Researcher: An arginine on one of the target's helices sits between two aspartates and a tyrosine of our starting nanobody. The target is a DUF309 domain-containing protein from the Cyanobacteriota/Melainabacteria group.

Target sequence: MNEKERMEEFLTGVGQFNRREFFECHETLEHLWTNDRSPERELIQGIIQIAVGYYHYLRSNRVGALKLLTRGLARVKKFQDKTMRLNIRQFALDVESNIHSIETSQVDTFPPITIPIIEVLQD

Starting nanobody: QVQLQESGGGSVQAGGSLRLSCVASGSISSIDYTDWYRQAPGKQRELVAGIRGNDKADYGDFVKGRFTISRDNAKNTVYLQMDSLKPEDTAVYYCAATTIGYGFLLKRYWGHGTQVTVSS

This is the structural model for those sequences.
């Protein structure tokens, strides 16, 4: 896979995330992640984990949501802005805020959260 | 591997009821979600109802109040009770199971589908 094809597939997965198509995002990025040997492989994995975390959140699975969001956030926070053209800092802040809201809520209720958009930076 | 077999479809008059069954076999302990989807000719497949291992259920907006999803753990069976059926409920109904594979990898398995036809 050349770099253009890699970036196109990555941005397809990001688009699916931003449309809240989290299962599809996971499938697209898993395909990319499986064969990626670059340092960004861990960023891709982190985004998959966050997507699966929000999938669990939307299915009212609090334990699954917290587990996957927390693991994915830890991976994403290792990367600087513009890695794979993303506004990583803002995304990480938004996910961290969501985790805090979920952690401090009552077990029988889910707090209102705004699931973030992954902003793709322009040159 | 998970195998799913649906049953209970058929033809019924508007206002009638049907109960669909989905029997799971194989690696069933890994199932997180069992869902019913439906697809009418020329339409996209849409979620009807879903149930988690802890029996928490969710429903598509169009279904609220008419259909009930339930589970019999002893039989590894998930049911969809459909009441007050309308002609627009005519579709192939599919059972789907979603498993958590390697931590963050999801897999979805589908049954073959069962036809529901509601006559006016």
């Amino acid at each position: 896979m050349n770099e253009k094809e890699r970036m196109e597939e990555f941005l397809t997965g990001v688009g699916q995330f931003n449309r809240r198509e989290f299962f599809e995002c996971h499938e697209t990025l898993e395909h990319l992640w499986t064969n990626d040997r670059s340092p960004e492989r861990e960023l891709i994995q982190g985004i998959i984990q966050i997507a699966v975390g929000y999938y669990h959140y939307l299915r009212s699975n609090r334990v699954g949501a917290l587990k996957l969001l927390t693991r994915g956030l830890a991976r994403v926070k290792k990367f600087q802005d513009k890695t794979m053209r993303l506004n990583i800092r803002q995304f990480a802040l938004d996910v961290e805020s969501n985790i805090h809201s979920i952690e401090t809520s009552q077990v029988d209720t889910f707090p209102p959260i705004t699931i973030p958009i992954i902003e793709v930076l322009q040159d | 591997q998970v195998q799913l077999q649906e049953s209970g479809g058929g033809s019924v008059q508007a206002g009638g009821s049907l109960r669909l069954s989905c029997v799971a076999s194989g690696s069933i302990s890994s199932i997180d979600y069992t869902d019913w989807y439906r697809q009418a000719p020329g339409k996209q497949r849409e979620l009807v109802a879903g149930i988690r291992g802890n029996d928490k259920a969710d429903y598509g907006d169009f279904v609220k109040g008419r259909f009930t999803i339930s589970r019999d753990n002893a039989k590894n069976t998930v049911y969809l009770q459909m009441d007050s059926l309308k002609p627009e409920d005519t579709a192939v109904y599919y059972c789907a199971a979603t498993t958590i594979g390697y931590g963050f990898l999801l897999k979805r398995y589908w049954g073959h589908g069962t036809q529901v036809t509601v006559s006016s």

How do they meet?

Modeller: The structures and binding effects here all come from prediction, not measurement. With each chain numbered sequentially, that arginine is target R59, which forms salt bridges with binder D35 and D58. The binder's CDR1 and CDR2 loops gather around it, while CDR3 covers a largely hydrophobic helical surface.

Researcher: How would R52->H with F104->N change the binder's engagement with the target?

Modeller: Predicted engagement weakens, so the starting design remains our baseline. In CDR2, H52 hydrogen-bonds to the backbone of target R59 instead of S60. In CDR3, F104 lies against target W33, Q45, I48 and Q49, whereas the smaller, polar asparagine reaches only I48 and Q49. Lost packing is a plausible cause, but this step cannot separate the mutations.

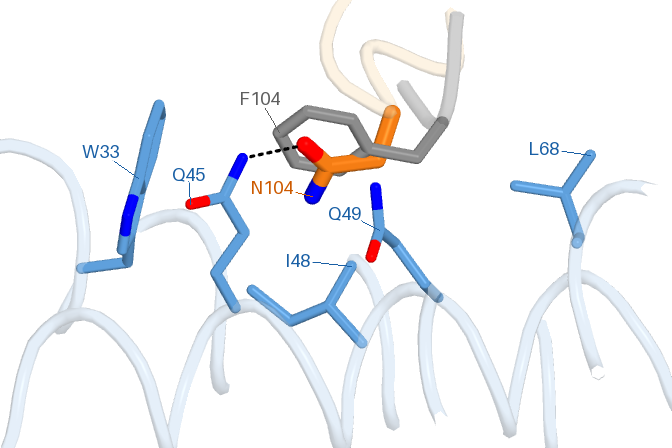
Binder F104->N, with the old side chain gray, the new one orange, and target W33, Q45, I48 and Q49 blue. In every panel, a dashed line is a polar contact in that particular model; the text goes by what most predictions agree on, which may be fewer bonds.

Researcher: Does Y33->S weaken or strengthen the grip?

Modeller: It weakens the modelled grip and is dropped. In CDR1, Y33 rests against target Y55, H56 and R59 and hydrogen-bonds to H56 and N61. Serine, apparently too short for that job, only grazes Y55 and R59. The binder shifts, and its D32 replaces D35 in a salt bridge with target R59.

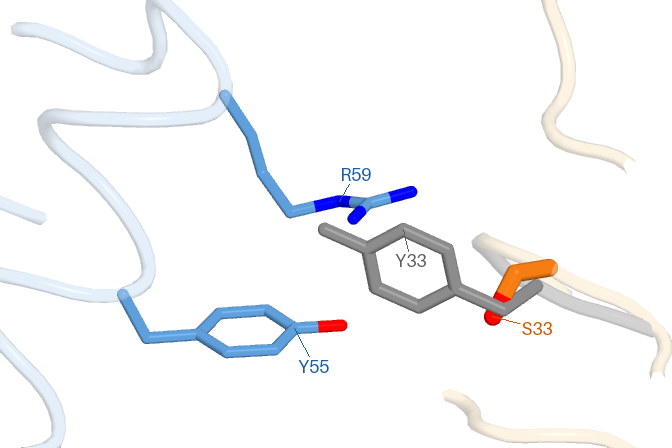
Y33->S beside target Y55 and R59, with the old binder overlaid on the new pose.

Researcher: Would you expect D32->I to loosen the hold?

Modeller: No, the predicted hold tightens, and I32 joins the baseline. This CDR1 position trades a negative charge for a hydrophobic branch, but either residue only brushes target H56, so the contacts don't explain the gain.

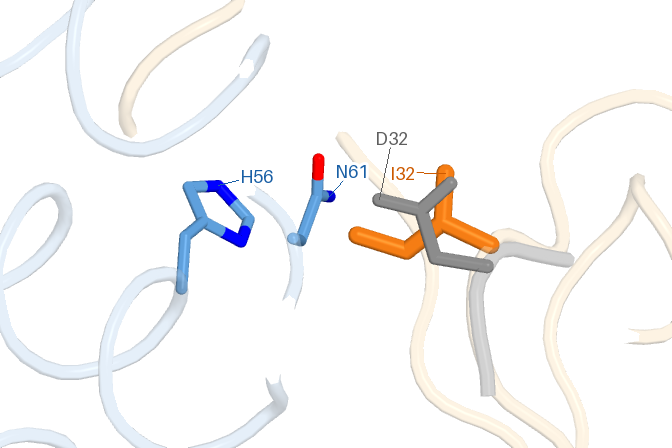
D32->I near target H56 and N61.

Researcher: Is the variant with G50->L and R52->N stronger or weaker than the baseline?

Modeller: Stronger, by prediction, and both are carried forward. L50 packs against target R59, which glycine hardly reaches. N52 gives up the arginine's hydrogen bond to the backbone of target S60, but bonds to R59 and packs against both. Binder I51, G53 and N54 add backbone hydrogen bonds to the same pair. CDR2 seems better seated, though either mutation could be responsible.

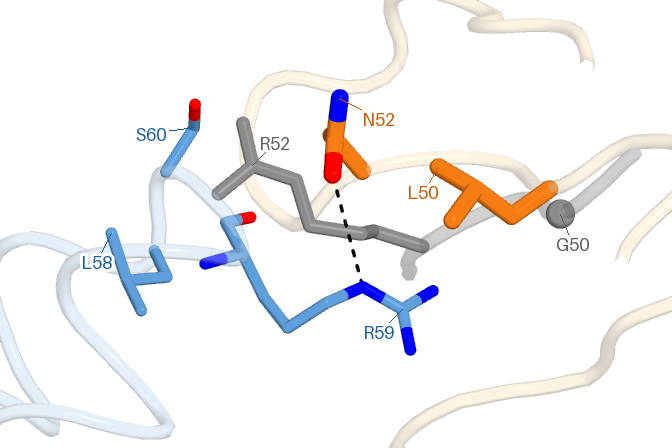
R52->N and G50->L beside target L58, R59 and S60, with the old binder overlaid on the new pose.

Researcher: What would Y33->F with L106->F do to engagement?

Modeller: Computed engagement weakens sharply, so neither stays. Phenylalanine lacks the hydrogen-bonding hydroxyl of binder Y33, and it may crowd the space that binder L106 fills among target F23, V52 and Y55. The variant has no reliable placement, so its contacts are unknown and neither mutation can be singled out.

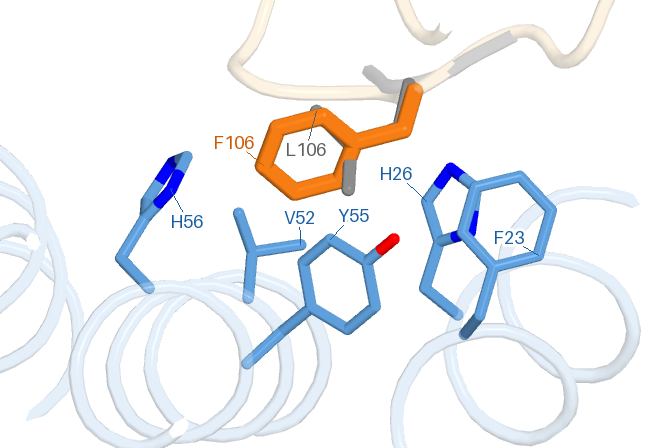
L106->F among target F23, H26, V52 and Y55, with the variant overlaid on the earlier pose.

Researcher: Do L50->M and L105->I together weaken or strengthen the grip?

Modeller: Neither, the predicted grip is essentially unchanged, and the baseline stands. M50 still lies against target R59 and I105 against target E30, although binder N52 no longer packs against target S60. These similar hydrophobic side chains seem to do similar work.

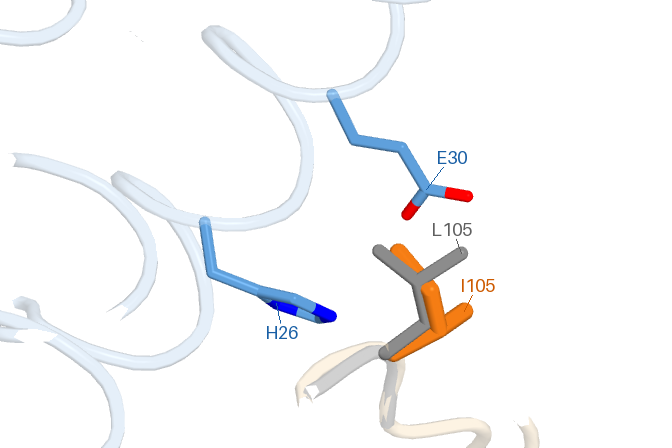
L105->I beside target H26 and E30.

Researcher: Would you expect L106->Q to loosen the hold?

Modeller: Yes, the modelled hold loosens greatly, so L106 stays. Leucine nestles among target F23, V52 and Y55 while its backbone hydrogen-bonds to H26. With glutamine, no dependable pose emerges. I infer that this hydrophobic patch poorly repays the cost of taking a polar amide out of water.

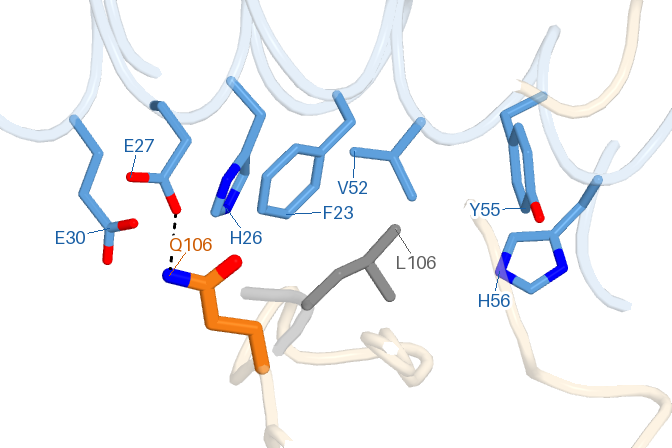
L106->Q among target F23, H26, V52 and Y55.

Researcher: Is the L50->G variant a stronger or weaker binder than the baseline?

Modeller: Stronger in the prediction, and it becomes the baseline. Leucine's packing against target R59 goes, as does binder I51's hydrogen bond. Binder N52 exchanges its earlier R59 contacts for hydrogen bonds to the backbone of target R59 and S60, and binder Y33 gains packing against target N61. Glycine may give the loop room to settle. With position 50 restored, this step also isolates R52->N as the helpful half of the earlier pair.

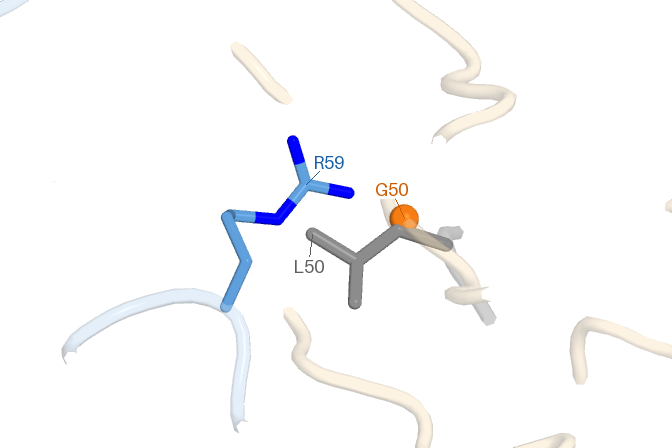
L50->G beside target R59.

Researcher: How would K56->R change engagement?

Modeller: It leaves predicted engagement about the same and is not kept. Both long, positive side chains lie against target S60 from CDR2, and arginine finds no additional partner.

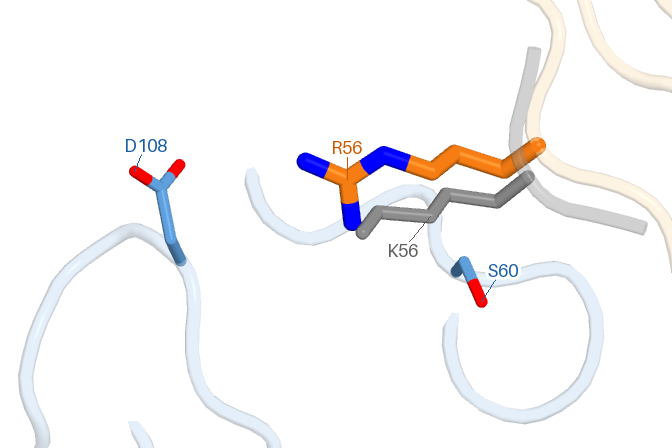
K56->R with target S60 and D108.

Researcher: Does pairing K56->R with Y102->E weaken or strengthen the grip?

Modeller: Neither, as modelled, so the baseline holds. R56 keeps the contact with target S60, while binder L106 loses its packing against target H26. At position 102 in CDR3, neither tyrosine nor glutamate touches the target consistently, which may be why a new charge is tolerated.

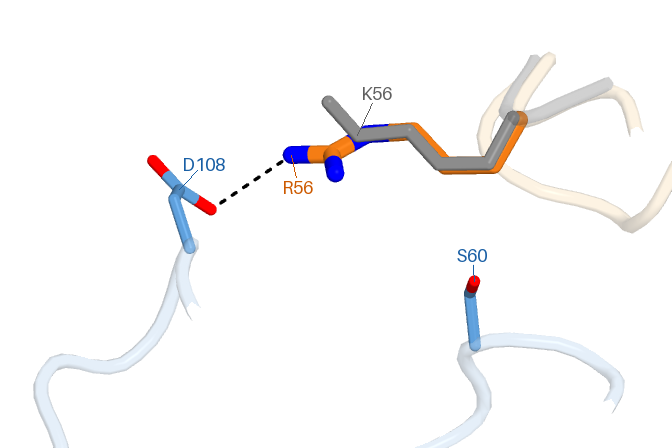
K56->R near target S60 and D108.

Researcher: Would you expect Y33->I to loosen the hold?

Modeller: Yes, the predicted loss is large, and Y33 stays. Tyrosine packs against target Y55, H56, R59 and N61 and hydrogen-bonds to H56 and N61, whereas the isoleucine variant cannot be placed with confidence. Taken with serine, this suggests that neither a hydroxyl nor hydrophobic bulk alone replaces a long, flat ring with a polar tip.

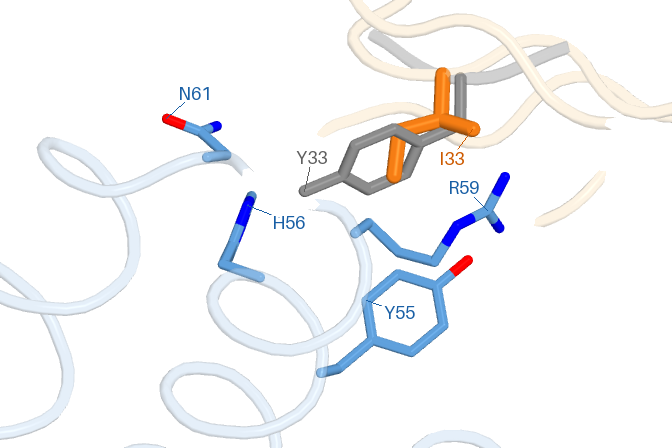
Y33->I among target Y55, H56, R59 and N61.

Researcher: Is the variant with K56->R and T98->I stronger or weaker?

Modeller: It is computed to be on par with the baseline, and is not adopted. R56 again meets target S60. In CDR3, T98 only skims target F23 and Y55, while isoleucine packs against F23. However, binder R108 loses its hydrogen bond to target Y55, perhaps cancelling that gain.

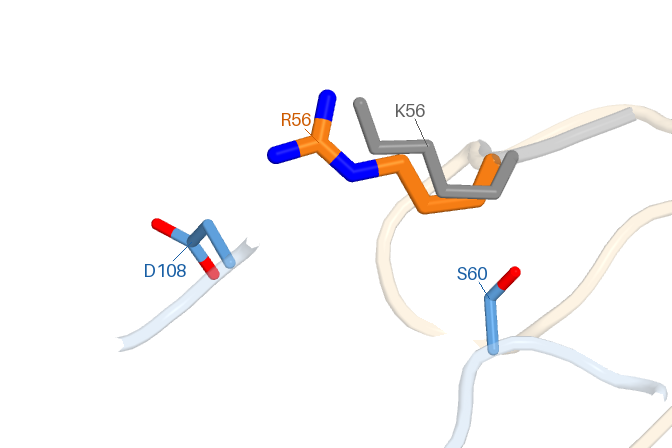
K56->R alongside target S60 and D108.

Researcher: How would Y102->E with K107->R change engagement?

Modeller: Expected engagement is essentially unchanged, so neither is kept. Position 102 still has no steady partner. Binder K107 merely grazes target F23, whereas arginine forms a salt bridge with target E30. Such a bridge may earn little, since both charges are also well served by water.

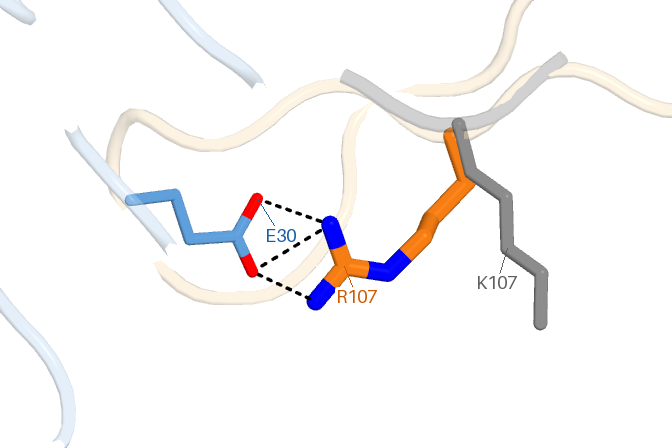
K107->R beside target E30.

Researcher: Does N52->S weaken or strengthen the grip?

Modeller: It weakens the predicted grip, and N52 stays. Asparagine hydrogen-bonds to the backbone of target R59 and S60, while serine makes no lasting contact, probably because it is too short. Binder L106 also loses its packing against target H26.

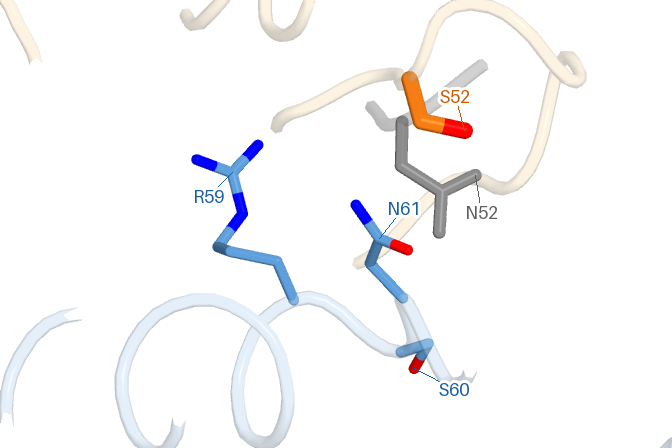
N52->S near target R59, S60 and N61.

Researcher: Would you expect T98->I with Y102->E to loosen the hold?

Modeller: No, the modelled hold is about the same, and the baseline stands. Again I98 gains packing against target F23 as binder R108 loses its bond to target Y55, apparently an even trade. E102, like the tyrosine, has no consistent target contact.

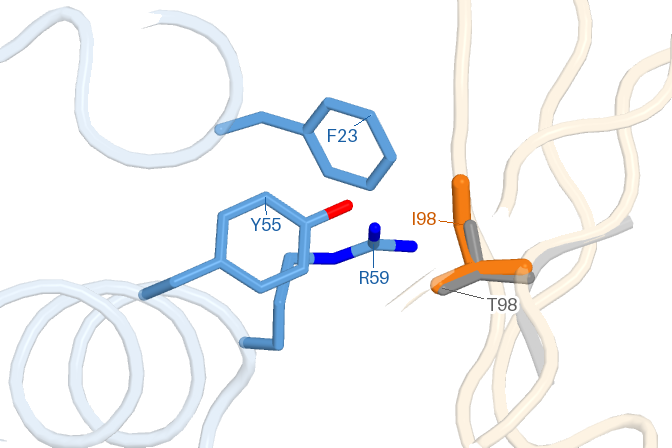
T98->I with target F23, Y55 and R59.

Researcher: Is the variant with G50->Y and F104->H stronger or weaker than the baseline?

Modeller: Weaker, by prediction, so both are dropped. Unlike glycine, Y50 packs against target R59 and hydrogen-bonds to the backbone of L58. The more polar H104 keeps target W33, I48 and Q49 but loses Q45. Binder D58 also loses its salt bridge with target R59, and binder L105 its contact with target E30. Either mutation could account for the decline.

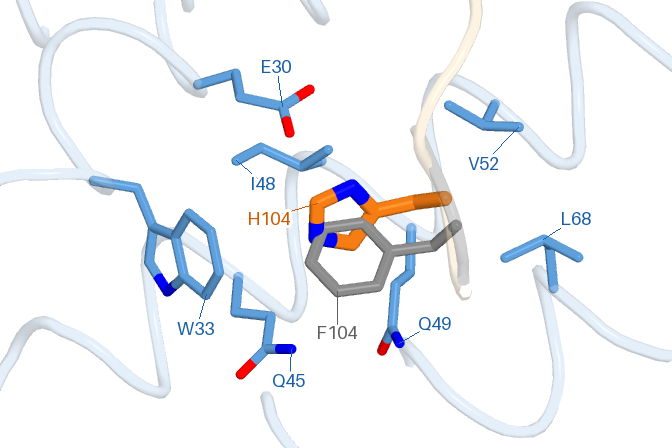
F104->H among target W33, Q45, I48 and Q49.

Researcher: Which design is best overall?

Modeller: The one carrying D32->I and R52->N, with glycine back at position 50. It is predicted to bind far better than the start, with a confidently modelled interface.

Its sequence: QVQLQESGGGSVQAGGSLRLSCVASGSISSIIYTDWYRQAPGKQRELVAGINGNDKADYGDFVKGRFTISRDNAKNTVYLQMDSLKPEDTAVYYCAATTIGYGFLLKRYWGHGTQVTVSS

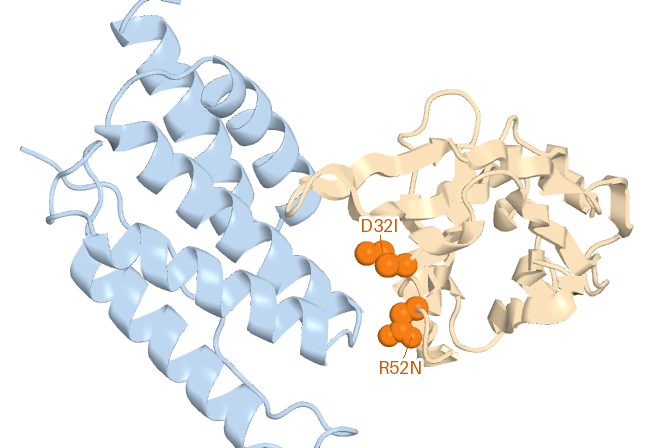
The whole final complex, with the target pale blue, the binder pale orange, and the side chains changed by D32->I and R52->N as orange spheres.

Researcher: What does this target want from a binder?

Modeller: The predictions favor two anchors on the binder: tyrosine at 33, packing and hydrogen-bonding around target H56 and N61, and leucine at 106, among target F23, V52 and Y55. They favor asparagine at 52 to reach the backbone of target R59 and S60, glycine at 50 and, for unclear reasons, isoleucine at 32. The best design also keeps binder D35 and D58 paired with target R59, though neither is varied, and binder F104 against target W33 and I48, though its replacements appear only in pairs.

The mutations tried at binder 56, 98, 102, 105 and 107 make little predicted difference, even when they add a contact. The predictions advise against serine or isoleucine at 33, serine at 52, glutamine at 106 and bulk at 50, and, less certainly, against smaller, polar side chains at 104.